A binder for this site has to cover exposed nonpolar side chains on both a strand and a helix, while accommodating the charged residues around them. The target was the transcriptional coactivator p15 (PC4) C-terminal domain-containing protein from Prokaryotic dsDNA virus sp., and the binder was an 89-residue miniprotein with one strand and three helices. All structures and binding outcomes here were computed, not measured.

Target: MDNEKIIARIARNESDELLVRSGRYWNIDIIDLRWYNNNNPTRKGLRCNMKEARLLLRALQKTIGDVNEDEQKSDEN

Starting binder: EEEIFFDLPLNGKSAAEAQEITELIDRMLDRASDRREGGEPTEEGFEELSDDIVKALRKPLRKSGKKSRRLKRFLQALKQILKKILKKQ

Predicted starting complex, target first:
């Protein structure tokens, strides 16, 4: 995975955390959500391509509900 | 905004909150993994996954204001990054 960046993390305890990373793999943008233990990736995670990321985005929007979700962005088409 | 960092340190009393959030995320990740046989995801299958994710996350997010607020912020950060990446297509 190239151009890897950590986007967010949720600490479960001192050794476990969920990392949200973005990067590129063979010219394909991906997002990876994965549990890390002592800075080592575990097998529990999800790597999304852009189609999957779009569907995941939609799920997040529905789940958050949203008062002022999405910052009133207009989908760019 | 590809580099949005935030930490939700959950210690002591927050350990139960971290476990609930972890279980929500685990359910989301497990359902996504189950739908990717052979590593070739289908858009149709992932669409059903999106509905399952919403169902799995809805109740915990509505249940507690403090716990769900931290999870909402995490999900909002993820949402922002996904939107930025999707725009670059």
């Amino acid at each position: 995975m190239d151009n890897e960046k950590i986007i967010a993390r949720i600490a479960r305890n001192e050794s476990d955390e969920l990392l949200v990373r973005s990067g590129r793999y063979w010219n394909i943008d991906i997002i990876d959500l994965r549990w890390y233990n002592n800075n080592n990736p575990t097998r529990k995670g999800l790597r999304c391509n852009m189609k999957e990321a779009r569907l995941l985005l939609r799920a997040l929007q529905k789940t958050i509900g949203d008062v002022n979700e999405d910052e009133q962005k207009s989908d760019e088409n | 905004e590809e580099e949005i960092f935030f930490d939700l340190p959950l210690n002591g009393k927050s350990a139960a909150e971290a476990q609930e959030i972890t279980e929500l995320i685990d359910r989301m990740l497990d359902r996504a993994s189950d739908r990717r046989e052979g590593g070739e995801p289908t858009e149709e299958g992932f669409e059903e996954l999106s509905d399952d994710i919403v169902k799995a996350l809805r109740k915990p997010l509505r249940k507690s204001g403090k716990k769900s607020r931290r999870l909402k912020r995490f999900l909002q950060a993820l949402k922002q990054i996904l939107k930025k990446i999707l725009k670059k297509q």

With F6->I and L29->A, the complex was predicted to be as stable as before. Position 6 in the binder's strand went from grazing the target to packing on its I10 and forming backbone hydrogen bonds with its R9 and A11. In the first helix, alanine lost leucine's contact with target L46, perhaps cancelling a gain. The starting design stayed.

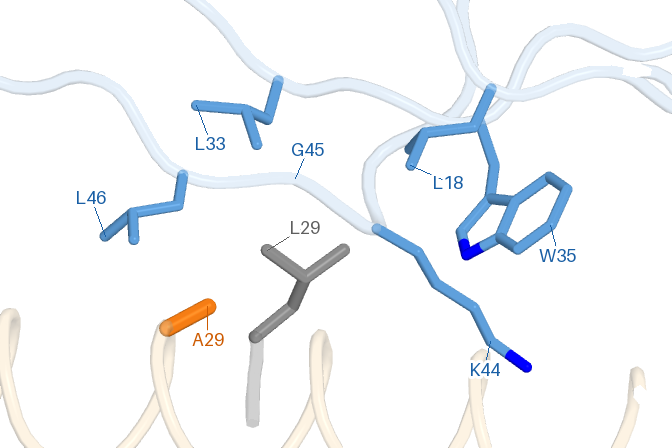
L29->A near target G45 and L46, with the old side chain gray, the new one orange and target residues blue. Throughout, dashed lines are the polar contacts of just the one model drawn; the text counts only contacts that most of the models share.

The next step, L29->K with L75->Q, computed as negative for binding. These leucines had covered target G45 and L46, and L60 and I64, respectively. Polar groups probably suited those surfaces poorly, but the variant's pose was too uncertain to tell.

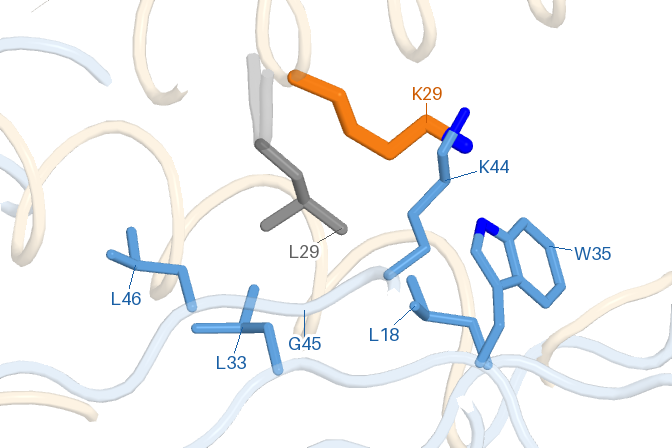
L29->K laid onto the earlier pose, near target G45 and L46.

By the model's reckoning, L29->Y with L82->E made a far weaker binder. L82, in the binder's third helix, had rested on target I31, L56 and L57, where burying a charge would be costly. Again no reliable pose emerged, and the tyrosine may have shared the blame.

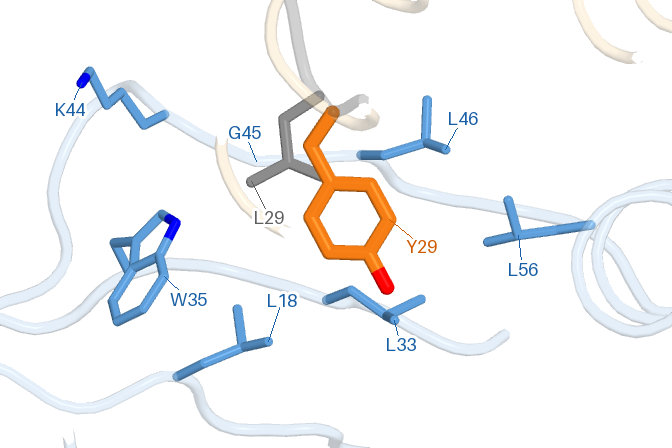
L29->Y near target W35, G45 and L46.

Judged against the starting design, E2->Y with I85->M conferred no predicted change. The N-terminal tyrosine settled on target K5 and I6, while methionine in the third helix kept target M50 and traded I31 for S22. Neither was kept.

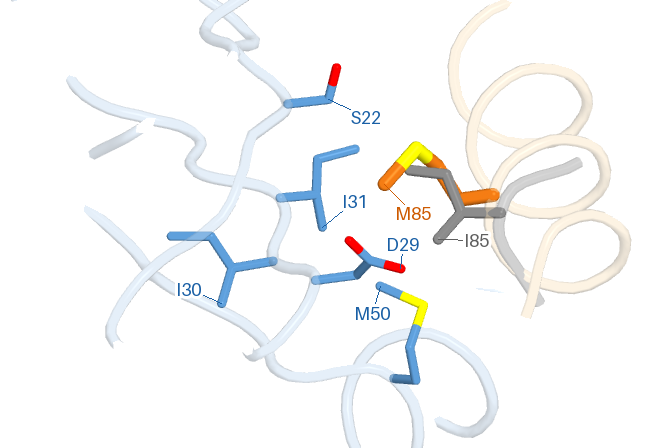
I85->M near target S22, I31 and M50.

My read of the predictions for F6->I with A32->M was a probable gain in affinity. Isoleucine, which favors strands, again paired its backbone with target R9 and A11. Methionine in the first helix kept alanine's contact with target L46 and also reached E52. Neither swap was tested alone, and both entered the best design so far.

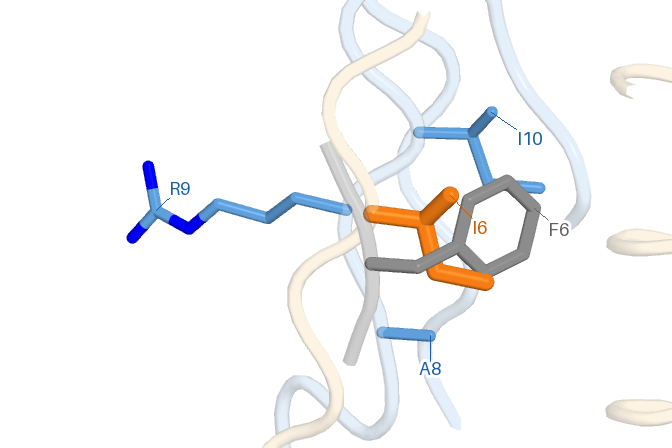
F6->I near target A8, R9 and I10.

Given L8->Y and E43->K, the modelled complex remained about as stable. Tyrosine in the strand still covered target I10 but lost the backbone bond to A11, and reversing the second helix's charge at 43 removed a salt bridge to target R58. Neither contact seemed essential, and neither swap was kept.

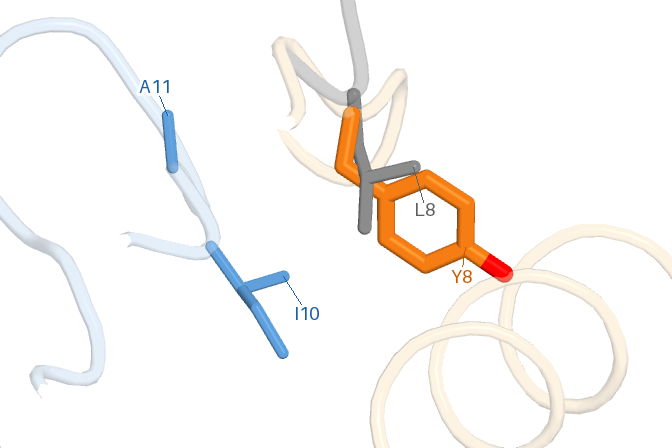
L8->Y near target I10 and A11.

L8->E with Q76->H computed as flat for binding and was set aside. Glutamate had no steady target contact, and histidine in the third helix only brushed target I64. New packing elsewhere, including binder L49 on target L55, may have compensated.

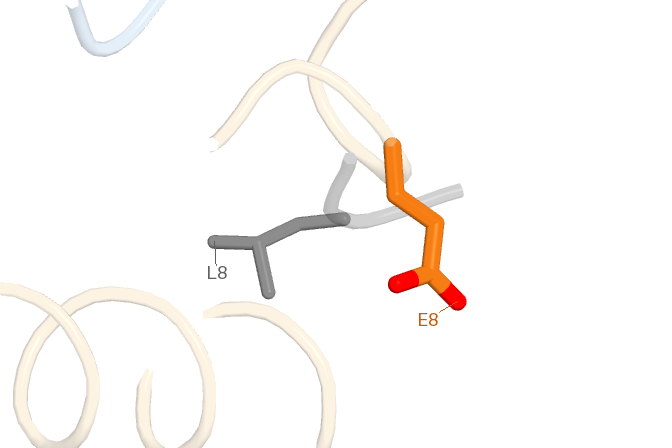
L8->E, with the old binder laid onto the new pose and no target residue close enough to draw.

The model rated E1->V with I53->Q a weaker binder than the best design so far. The N-terminal glutamate had only grazed target K5, and the second-helix isoleucine target A59. Neither replacement held a contact, but such small losses did not explain the drop.

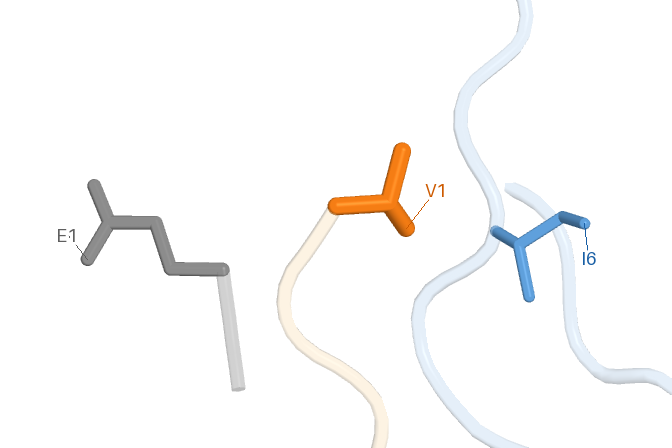
E1->V near target I6, with the old binder laid onto the new pose.

R62->K with L82->M left predicted binding unchanged and was not adopted. Position 62 in the second helix stayed barely within reach of target D70. Methionine kept target L56 and L57 and added A53, suggesting that another nonpolar chain could fill this spot.

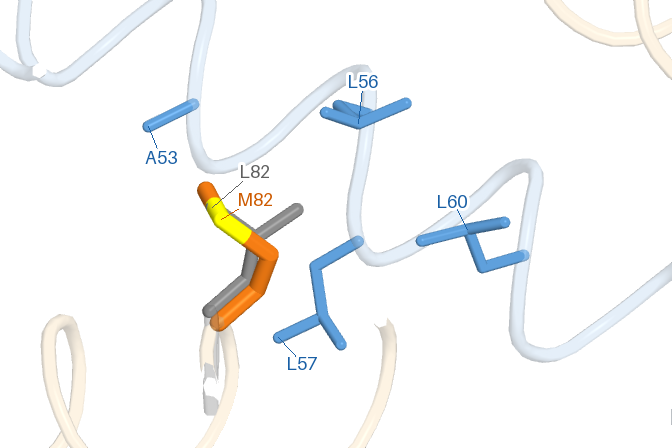
L82->M near target A53, L56 and L57.

For P41->A with V54->A, the predictions suggested no real difference, so neither stayed. Binder loop position 41 had no steady target contact either way, and shortening 54 in the second helix shifted its packing from target T63 to K62.

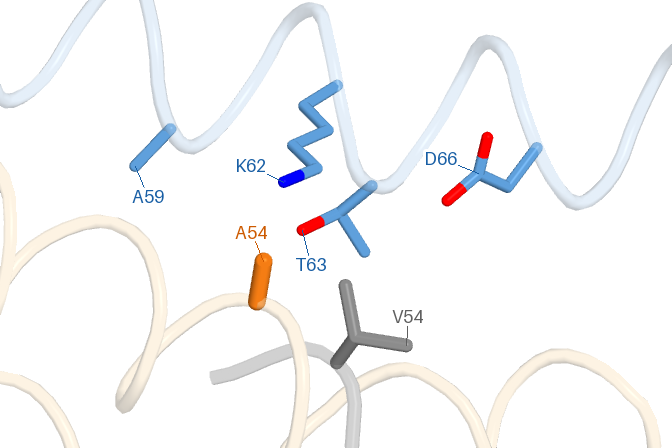
V54->A near target K62 and T63.

With E2->Y and D26->L, the complex was expected to be as stable as before. Tyrosine only skimmed target I6 and I7. In the first helix, leucine exchanged aspartate's contact with target K44 for G45 and L46, while binder E23 took up a salt bridge to that lysine. Both swaps were dropped.

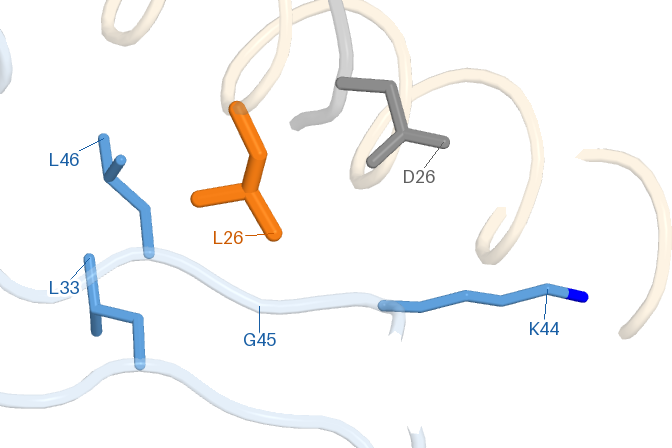
D26->L near target K44, G45 and L46.

The computed outcome of F5->L with L10->F was flat. The smaller strand residue kept target R9 but lost A11, while the new ring in the following loop lay against target R12. Neither went forward.

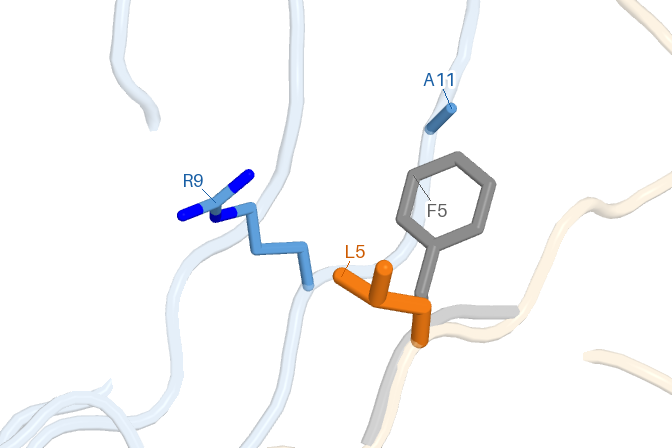
F5->L near target R9 and A11.

In the model, L10->F with F46->I bound as well as the best design so far, without displacing it. The new ring again met target R12. Isoleucine in the second helix kept the contact with target L55, which apparently did not require an aromatic partner.

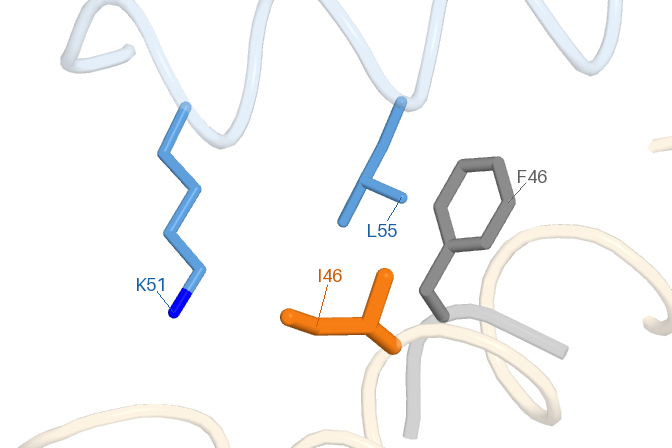
F46->I near target K51 and L55, with the old binder laid onto the new pose.

E40->D with L86->D diminished predicted binding. Loop position 40 had no steady target contact before or after. Near the end of the third helix, aspartate formed a salt bridge with target R54 but gave up leucine's packing on A53 and L57, probably a poor exchange.

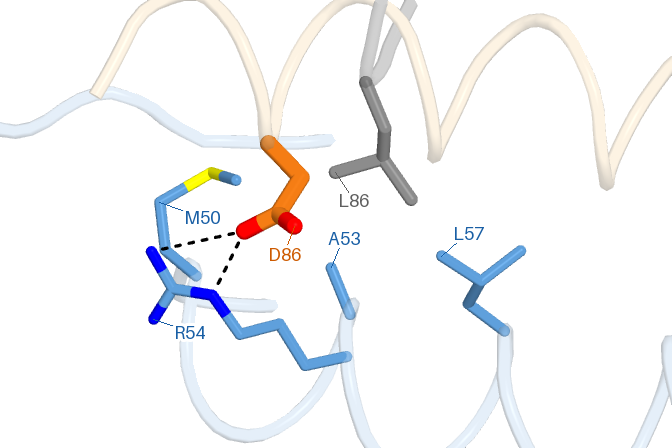
L86->D near target A53, R54 and L57.

I read the modelled result for F46->E with S50->V as a likely gain in affinity. Glutamate still lay against target L55 and added a salt bridge to K51. One helical turn along, serine had scarcely reached target A59, whereas valine packed on L55, R58 and A59. Charge pairing and nonpolar cover may both have helped, and the pair joined the best design so far.

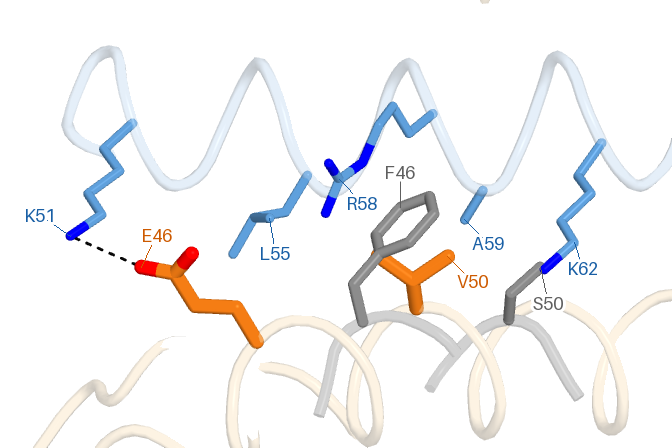
F46->E and S50->V near target K51, L55, R58 and A59.

Once the binder carried K79->A and L82->N, the predicted complex was less stable. Lysine's long chain in the third helix had spanned target L57, L60, Q61 and I64, of which alanine kept only L60. Asparagine hydrogen-bonded to the backbone of target A53 but lost L56. Reduced nonpolar cover was the likely cost.

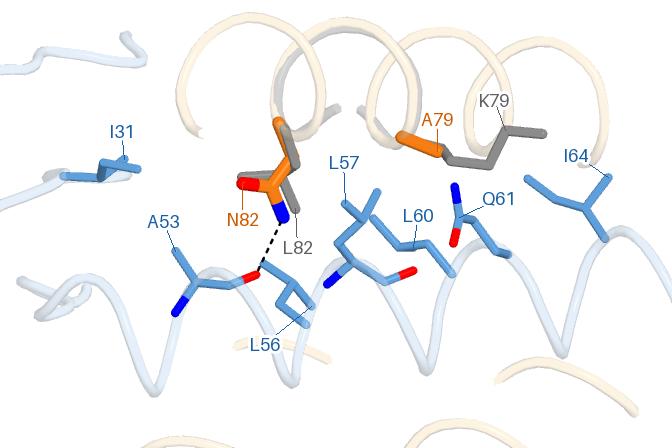
K79->A and L82->N near target A53, L56, L57, L60 and I64.

D51->L with L75->I computed as neutral and was not retained. Leucine in the second helix replaced a salt bridge to target K62 with packing on it. Isoleucine preserved the contacts with target L60 and I64, as might be expected of so similar a side chain.

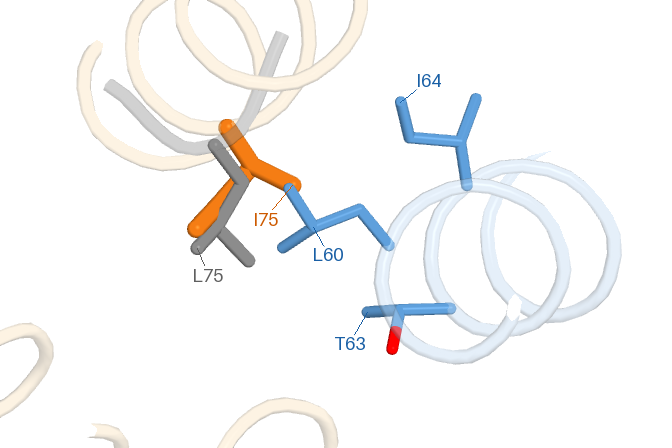
L75->I near target L60 and I64.

By the model's estimate, E1->Q with F5->H matched the best design so far, which stayed. Glutamine lost a marginal contact with target K5, and histidine packed on target R9 as phenylalanine had.

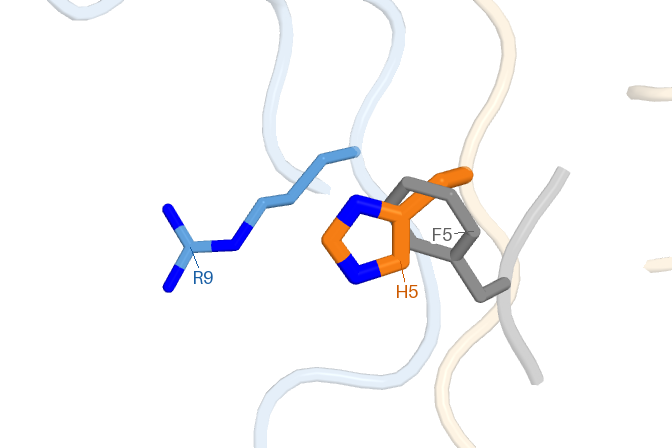
F5->H near target R9, with the old binder laid onto the new pose.

Against the best design so far, D26->E with R58->K greatly improved predicted binding. Position 26 moved from target K44 to L46, and lysine in the second helix kept arginine's salt bridge to target D66. Elsewhere, binder L10 and A15 engaged target R12, and binder Q19 met target W35. Leucine at 26 had also reached L46 without a gain, so the local contacts did not explain so large an effect, though a shift in seating may have contributed. Both swaps were kept.

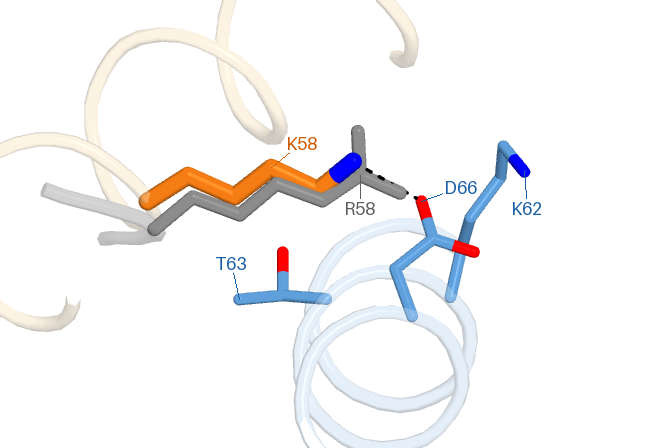
R58->K near target K62, T63 and D66.

That variant was the overall best, predicted with a confident interface to bind far better than the start. It carried F6->I, D26->E, A32->M, F46->E, S50->V and R58->K.

Final binder: EEEIFIDLPLNGKSAAEAQEITELIERMLDRMSDRREGGEPTEEGEEELVDDIVKALKKPLRKSGKKSRRLKRFLQALKQILKKILKKQ

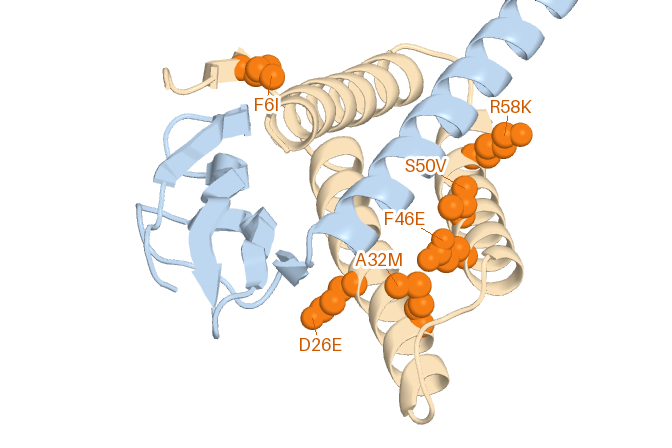
The final complex, with the target pale blue, the binder pale orange and side chains that differ from the start shown as orange spheres.

The predictions favored a binder that paired with the target's strand and covered its helix, though paired swaps left individual contributions uncertain. Binder I4, I6 and L8 made backbone bonds along target I7 to A11. Binder positions 75, 82 and 86 suited nonpolar chains against target A53, L56, L57, L60 and I64, alongside the long chain of binder K79. Binder V50 and M32 added cover around target L55.

Charges were favored where they could pair while still packing, as with binder E46 at target K51 and binder K58 at target D66. Glutamate was the preferred residue at binder 26, at least together with K58. Binder positions 2, 5, 8 and 10 appeared tolerant.

The predictions argued against polar or charged residues at binder 75, 82 and 86, even when these offered a new hydrogen bond or salt bridge. Lysine or tyrosine at 29, glutamine at 53, valine at 1 and alanine at 79 also appeared only in variants predicted to bind more weakly.